A phenylalanine on a surface loop is the most distinctive residue of this site on a flavodoxin family protein from Nocardiaceae. Neighbouring loops add leucines, a proline and several basic side chains. The binder is a helical miniprotein of 71 residues. All structures and binding effects here are computed, and none is measured.

Target sequence: MTEVKKMRALVVFESMFGNTEQIALAVADGLQSAYDVDVLNVDEAPPAIPSDIDLLVVGAPTHAFGLSRRQTRSDAATRTQGETVTKYKSVRDWLTSTSRSQNRVYAAAFGTHADKARLLPGSAARGAAKLLRRKRFDTLVKPANFFVEDVLGPLQSGEVSRAKIWGAEIAAKRVAMDMDRS

Starting binder sequence: DPGRYVRRAKAIAEQALELAPGRPRARRELRRLKRRYAGPGADDNPASFRRFNRRLLRILRKHLGDEVKYL

The predicted pose of the binder on its target:
Amino acid sequence: MTEVKKMRALVVFESMFGNTEQIALAVADGLQSAYDVDVLNVDEAPPAIPSDIDLLVVGAPTHAFGLSRRQTRSDAATRTQGETVTKYKSVRDWLTSTSRSQNRVYAAAFGTHADKARLLPGSAARGAAKLLRRKRFDTLVKPANFFVEDVLGPLQSGEVSRAKIWGAEIAAKRVAMDMDRS
Amino acid sequence: DPGRYVRRAKAIAEQALELAPGRPRARRELRRLKRRYAGPGADDNPASFRRFNRRLLRILRKHLGDEVKYL
Repeated sequence: MTEVKKMRALVVFESMFGNTEQIALAVADGLQSAYDVDVLNVDEAPPAIPSDIDLLVVGAPTHAFGLSRRQTRSDAATRTQGETVTKYKSVRDWLTSTSRSQNRVYAAAFGTHADKARLLPGSAARGAAKLLRRKRFDTLVKPANFFVEDVLGPLQSGEVSRAKIWGAEIAAKRVAMDMDRS
Repeated sequence: DPGRYVRRAKAIAEQALELAPGRPRARRELRRLKRRYAGPGADDNPASFRRFNRRLLRILRKHLGDEVKYL
């Protein structure tokens, strides 16, 4: 009986106050049904996507209706006396510097977002998804927002569970694509 | 679903107004935008909705910089 080897996924996140990190960990937990998952702070992400990655998931906090910029990251750091989860890099800069994919790599994007701006256009998730498509990653699902109650958090009740379900849905969709192709 | 873009623009504009309670210039521009894109006779199509969203973000960035940094 041949054991089915799990595909490999990489989850890369940017987080200022820990909310996006919590979502990244929950998404990774959901992906484990189909994937061996590595979760990396963007500060530690490699400059090139390893060749055996089947799925890249990227997450970031929403700053001014999109991915963060240096000014908003500096301002965020002042709220914790300079202590943020991500200190040196950003998802915007990392994705911008990443080479276009030569092989098919699937992708998904998520972000954290203030609930009081839930309906407003623009988000880190949409910005990340756009950059992923420019780099020729094949986005599997719509970008997802996970909501915080306030600047420092916490995440709204149920968002960690919803993130796990979202990860499991991505994994299930990926498996179904292989079955349809056979 | 007729009216879906107009209803979406209305809800978005109303939420944006809630972000600017002490900003009379921002509120005036947001109310004007709401009238144009969600009032009587407003166009109910994707192109009009995209223009609404673009103009909405411009107003919010212009007037509410600090209040919208983490939105």

In the starting model, the binder's L57, L60 and R61 (helix 3) and V68 (C-terminal tail) surround that phenylalanine, the target's F65. Helix 3 also covers the target's P121, while helix 1 lies along target residues K116 to L120. In the tail, K69 forms a salt bridge with the target's D75. Mutations always refer to the binder, and each variant is built on and compared with the best design so far.

## Round 1

With A16→S + Y70→L + L71→Q in the binder, predicted affinity falls sharply. Y70 originally rests against the target's A76, R79 and V151, whereas A16 in helix 1 and the terminal L71 only graze the target. The variant has no reliable docked structure. Losing the ring or adding polar groups could be responsible, but the effects cannot be separated.

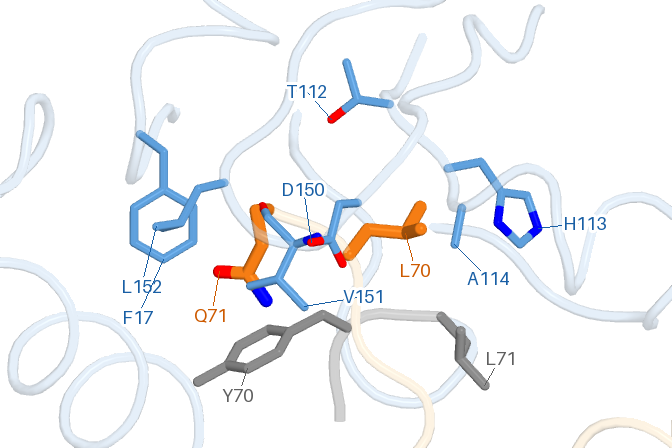
Y70→L and L71→Q are overlaid on the earlier pose near target F17, H113 and V151, with old side chains gray, new ones orange and target residues blue. The close-ups each come from a single predicted structure, whose polar contacts are dashed; the text follows the consensus of the predictions, so the two can differ.

## Round 2

The A11→S + Q15→L + N53→G variant greatly reduces predicted binding, and its placement becomes uncertain. In the parent, A11 brushes the target's L119, N53 lies on its P121, and Q15 hydrogen-bonds to the backbone of its R118 and L119. Leucine cannot make those side-chain bonds, and glycine tends to weaken helices. Either is a plausible cause.

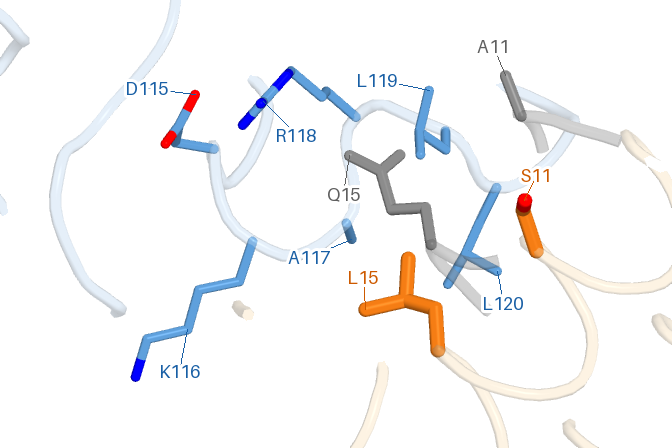
Q15→L and A11→S are shown beside target residues D115 to L120.

## Round 3

Incorporating Q15→E + L56→R + L71→M is predicted to lower affinity steeply, leaving no dependable pose. Glutamate lacks the amide hydrogens that Q15 can donate to the target backbone, and arginine puts a charge where L56 covers the target's P121. L71 has little contact to lose. The first two look the likelier culprits, though neither is tested alone.

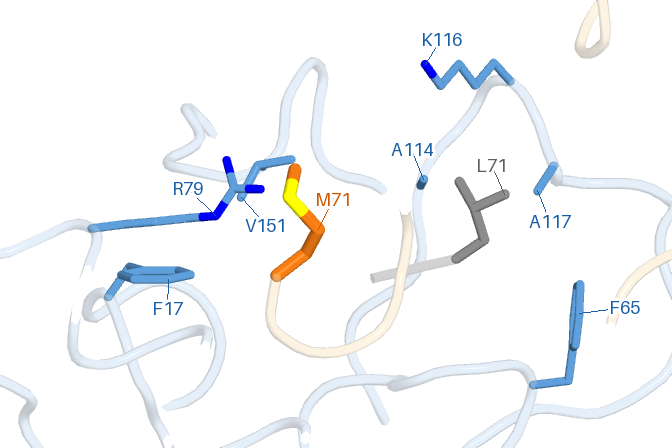
L71→M is overlaid on the earlier pose, with target F17, F65, A114 and V151.

## Round 4

When L71→R enters the binder, modelled affinity falls. Leucine only skims the target's T62, H113 and A114. Arginine lies against all of them, pairs its backbone with T62, and hydrogen-bonds to the backbone of the target's A117, P121 and G122. These added contacts do not explain the decline, although partly burying a charge may cost more than they return.

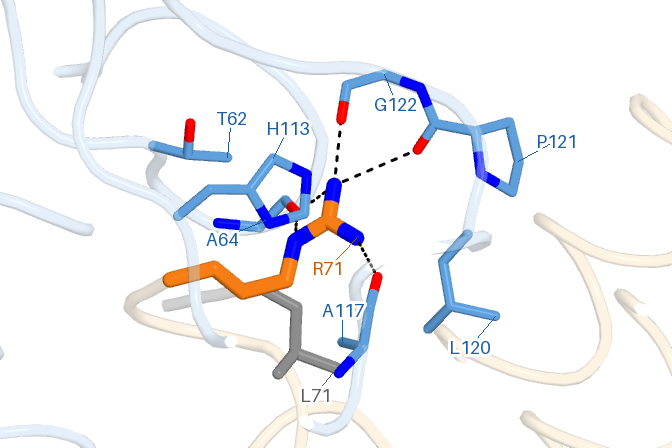
L71→R is shown with target T62, H113, A117, P121 and G122.

## Round 5

The L57→Y variant weakens predicted binding severely. In helix 3, leucine touches both F65 and P121 of the target, whereas tyrosine yields no trustworthy complex. A rigid ring tipped with a hydroxyl probably fits this nonpolar space poorly. The starting design remains the best so far.

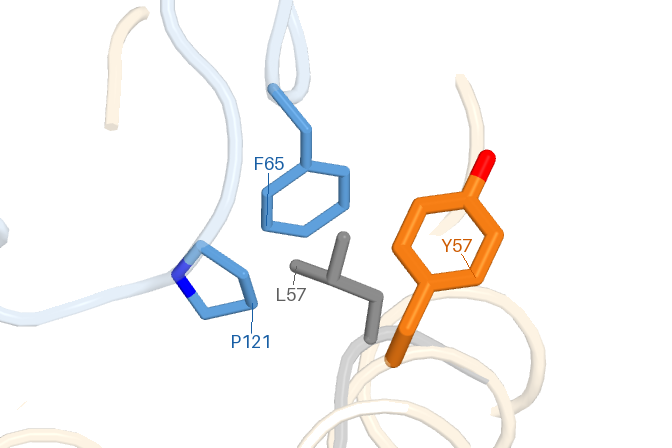
L57→Y is shown with target F65 and P121.

## Round 6

Incorporating A11→P + P46→A + Y70→F raises predicted affinity, and all three mutations are carried forward. Binder position 11 still only brushes the target's L119, and position 46 in helix 3 has no lasting contact.

The main change is in the tail. F70 keeps the target's A76 and V151, leaves R79, and reaches F17, P61 and H63. The backbones of both F70 and L71 now hydrogen-bond with the target's T62, and the binder's L19 meets F65. Removing the hydroxyl may let the ring settle into less polar surroundings, but the gain belongs to the set as a whole.

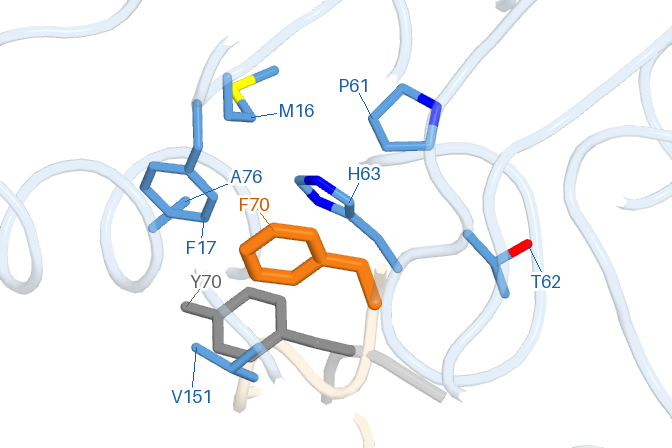
Y70→F is shown with target F17, P61, T62, H63, A76 and V151.

## Round 7

With K10→R in helix 1, predicted affinity holds about level. Neither side chain engages the target consistently, and the positive charge is conserved. The binder's F70 does trade the target's F17 and P61 for F65, which suggests a loosely seated tail. The mutation is not retained.

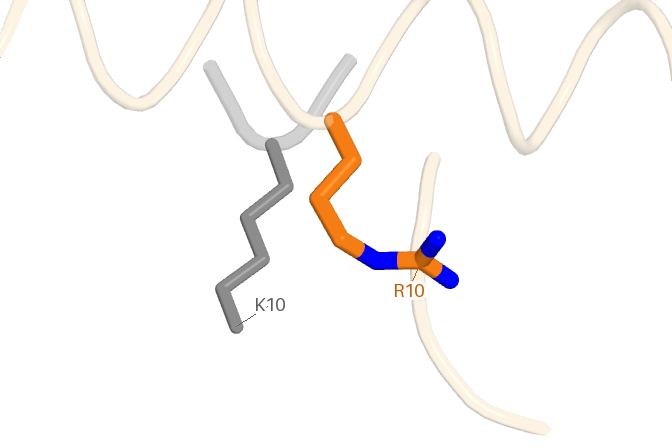
K10→R is shown with no target residue close enough to be drawn.

## Round 8

The L71→F variant does essentially nothing to computed binding. By now, leucine bonds through its backbone to the target's T62 and lies against H113, A114, V148 and V151. Phenylalanine touches H63 instead, while the binder's F70 picks up the target's F65 and A117. The tail seems able to rearrange at little net cost, and L71 stays.

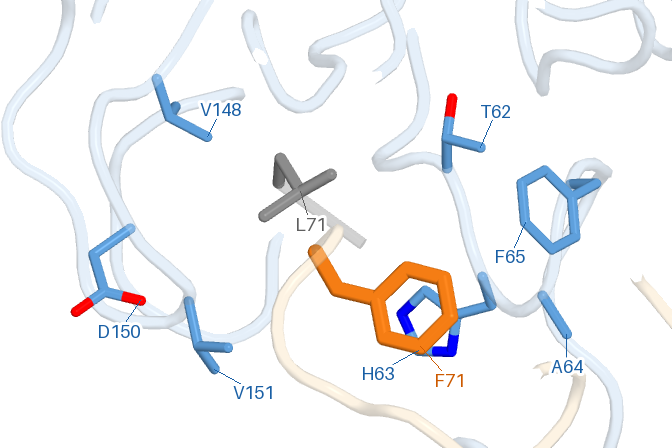
L71→F is shown with target T62, H63, F65, V148 and V151.

## Round 9

Incorporating P11→E is expected to reduce affinity. Both residues make only glancing contact with the target's L119, so local packing offers no clear explanation. Elsewhere, the binder's L19 loses the target's F65 and the tail shuffles. An indirect effect through helix 1 is possible, and proline is kept.

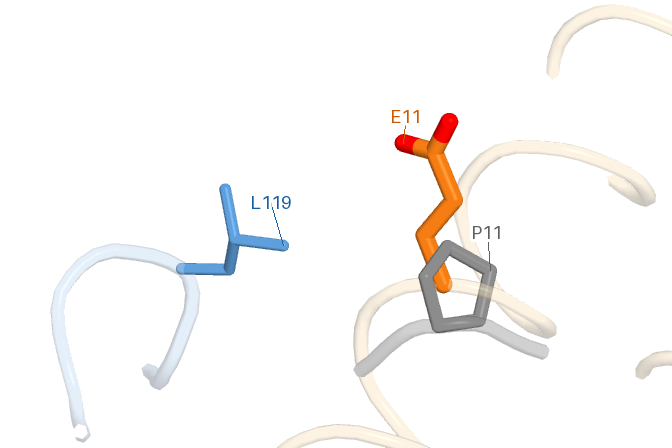
P11→E is shown with target L119.

## Round 10

When A16→P is placed in helix 1, predicted affinity drops steeply. Alanine sits at the edge of the target's L120, while the proline variant cannot be docked with confidence. Proline lacks a backbone amide hydrogen and may distort the helix immediately beside the binder's Q15.

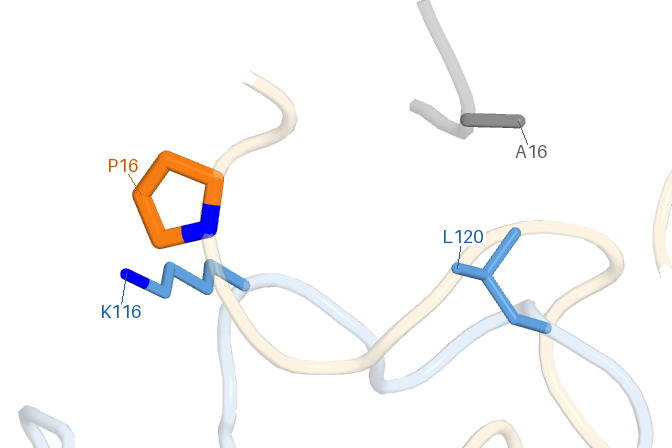
A16→P is overlaid on the earlier pose near target K116 and L120.

## Round 11

The L57→M variant reduces modelled binding. Methionine retains leucine's contacts with the target's F65 and P121 but misses G122, and the binder's Q15 and L19 both lose the target's L120. Nonpolar character alone appears insufficient, and leucine's compact, branched shape may matter too.

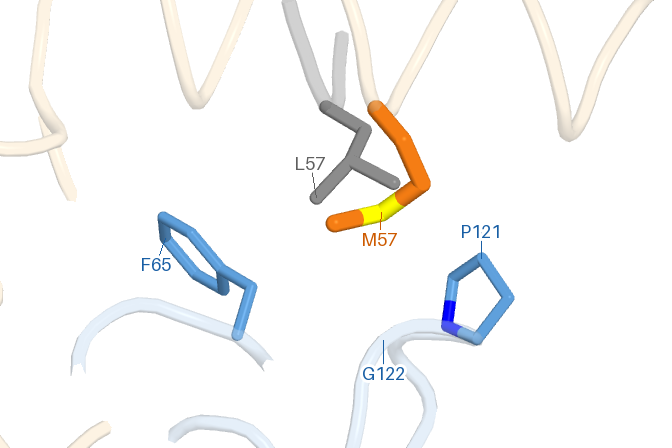
L57→M is shown with target F65, P121 and G122.

## Round 12

Incorporating L57→F lowers predicted affinity by a wide margin. The ring still meets the target's F65 and P121, but not G122. The binder's L19 and L64 lose F65, and R61 loses its hydrogen bond to that residue's backbone, although K69 gains a salt bridge with the target's D75. Since phenylalanine and tyrosine both fare badly, ring bulk is a likelier problem than the hydroxyl.

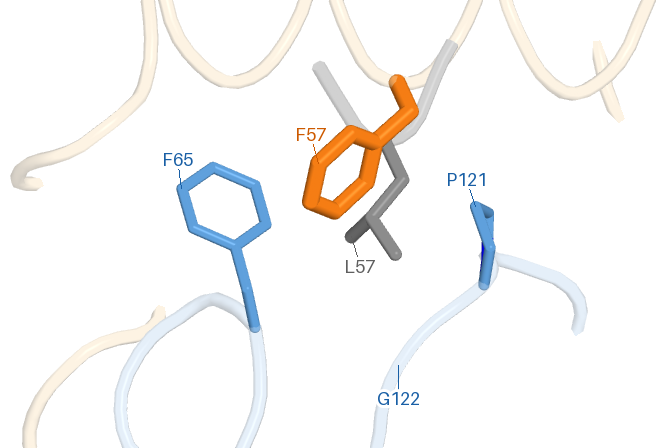
L57→F is shown with target F65, P121 and G122.

## Round 13

With A16→L in the binder, computed affinity falls sharply and no credible pose emerges. A larger hydrophobic group might seem suited to the target's L120, which alanine only just reaches. The result instead suggests little spare room, either at the interface or within the binder's own fold.

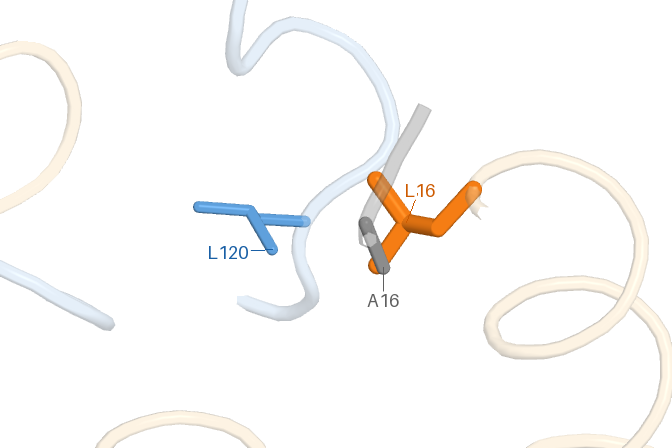
A16→L is shown with target L120.

## Round 14

The A16→M + L57→F + L71→W variant greatly weakens predicted binding, with no settled binding mode. It adds bulk beside the target's L120, at its F65 and P121, and where the tail meets its H113 and V148. L57→F is very damaging alone and could account for the result, so little can be concluded about the other two mutations.

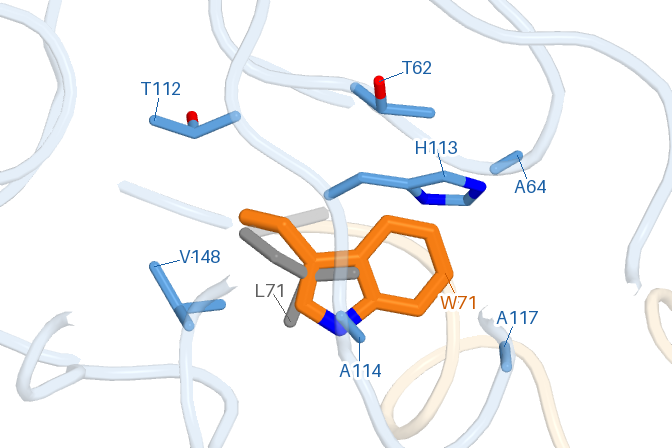
L71→W is shown with target T62, H113, A114 and V148.

## Round 15

Incorporating L60→F + D66→H + E67→N into helix 3 is predicted to cut affinity substantially. F60 touches the target's F65 and L120, as leucine does. H66 rests on the target's Q71, which aspartate only grazes, and position 67 remains peripheral. Meanwhile, the binder's Q15, L19 and L57 lose the target's L120, F65 and G122, respectively. Crowding by the ring could explain this, but the simultaneous removal of two negative charges may also contribute.

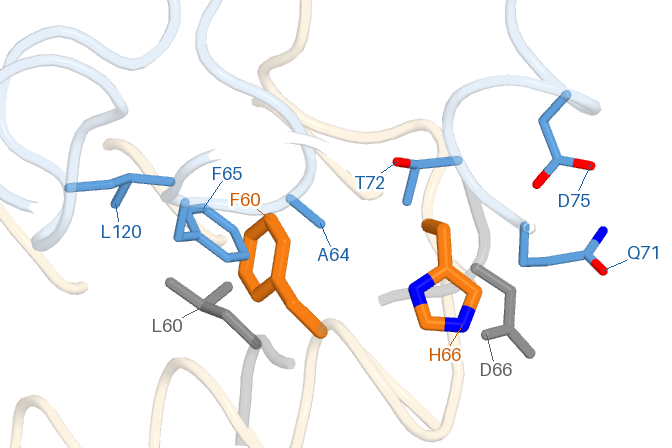
L60→F and D66→H are shown with target F65, Q71, T72 and L120.

## Round 16

When F70→T enters the tail, predicted affinity rises, and the mutation is carried forward. The pose shifts. Phenylalanine lies against the target's F17, P61, H63, A76 and V151, whereas threonine nestles against T112, H113, A114 and V148. It keeps the backbone pairing with T62 and adds hydrogen bonds to the backbones of T62 and T112 and to the side chains of H63 and T112.

The binder's V68 also pairs its backbone with the target's A64, and L60 gains P121, though L19 and L64 lose F65. A small side chain with a hydroxyl probably suits this spot because it can approach polar groups closely while still offering a methyl for packing.

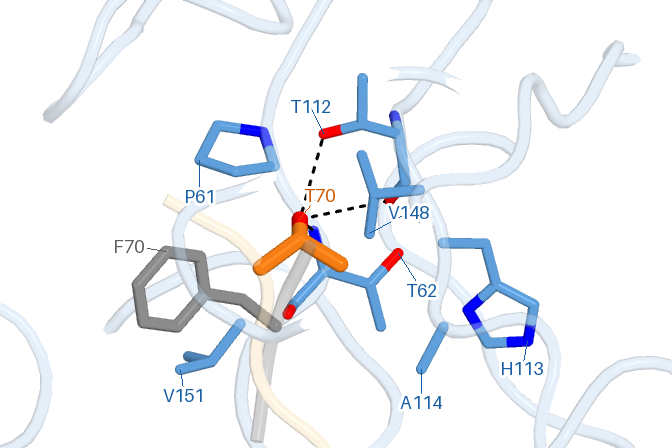
F70→T is shown with target T62, T112, H113, A114 and V148.

## Round 17

The L64→R variant reduces computed binding drastically. Leucine in helix 3 only skirts the target's F65, and arginine only skirts its A64, so direct contacts explain little. However, the binder's L60 loses the target's P121, R61 loses F65, and T70 loses its bond to the T112 backbone. L64 may support the arrangement of helix 3 and the tail.

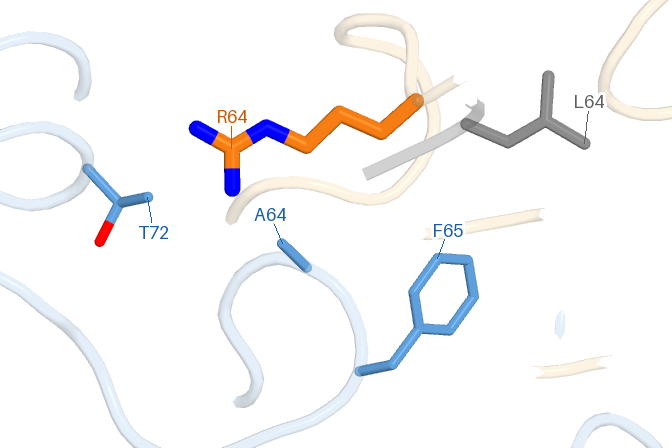
L64→R is shown with target A64, F65 and T72.

## Round 18

Incorporating K69→L boosts predicted affinity, and the mutation is kept. In the current pose, lysine lies against the target's H63 and V151 and lacks its original salt bridge. Leucine preserves both contacts and adds the target's R79. The binder's L19 also regains F65, and E67 forms a salt bridge with the target's K116. Replacing an unpaired positive charge near an arginine with a nonpolar group plausibly accounts for the gain.

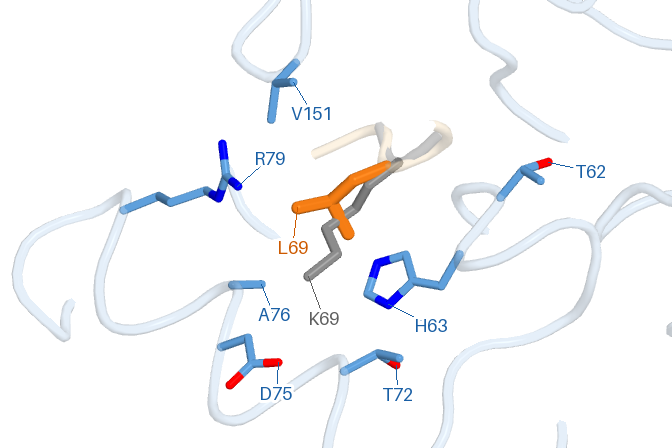
K69→L is shown with target H63, R79 and V151.

## The resulting design

The best design overall carries A11→P + P46→A + K69→L + Y70→T, the last reached by way of phenylalanine. Its interface is modelled with confidence, and its predicted binding is far better than that of the starting design.

Final binder sequence: DPGRYVRRAKPIAEQALELAPGRPRARRELRRLKRRYAGPGADDNAASFRRFNRRLLRILRKHLGDEVLTL

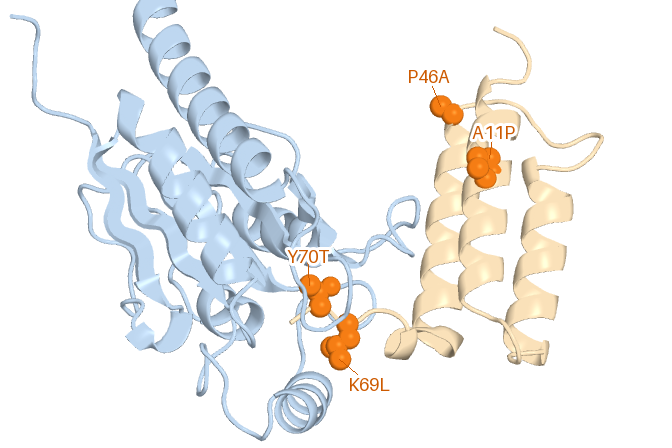
The final complex is shown with the target pale blue, the binder pale orange and side chains that differ from the start as orange spheres.

## What the predictions favor

The predictions favor compact aliphatic side chains over the target's F65, L120 and P121, supplied by the binder's L19, L56, L57, L60 and V68. The evidence is clearest at position 57, where leucine outperforms methionine and far outperforms aromatic rings. Helix 1 does best with a small alanine at 16. Its Q15 offers an amide to the backbone of the target's R118 and L119, although it was only ever replaced alongside other mutations.

In the tail, the models prefer nonpolar leucine at 69 and small, hydrogen-bonding threonine at 70, with the binder's backbone paired to the target's T62 and A64. Just before the tail, E67 complements the target's K116. L71 finishes against the target's M16, A76, R79, V151 and L152, and phenylalanine was tolerated at this position in an earlier pose.

The predictions argue against rings at binder position 57, proline or leucine at 16, glutamate at 11, and arginine at 64 or 71. Even light contact with the target does not make a position safe to change.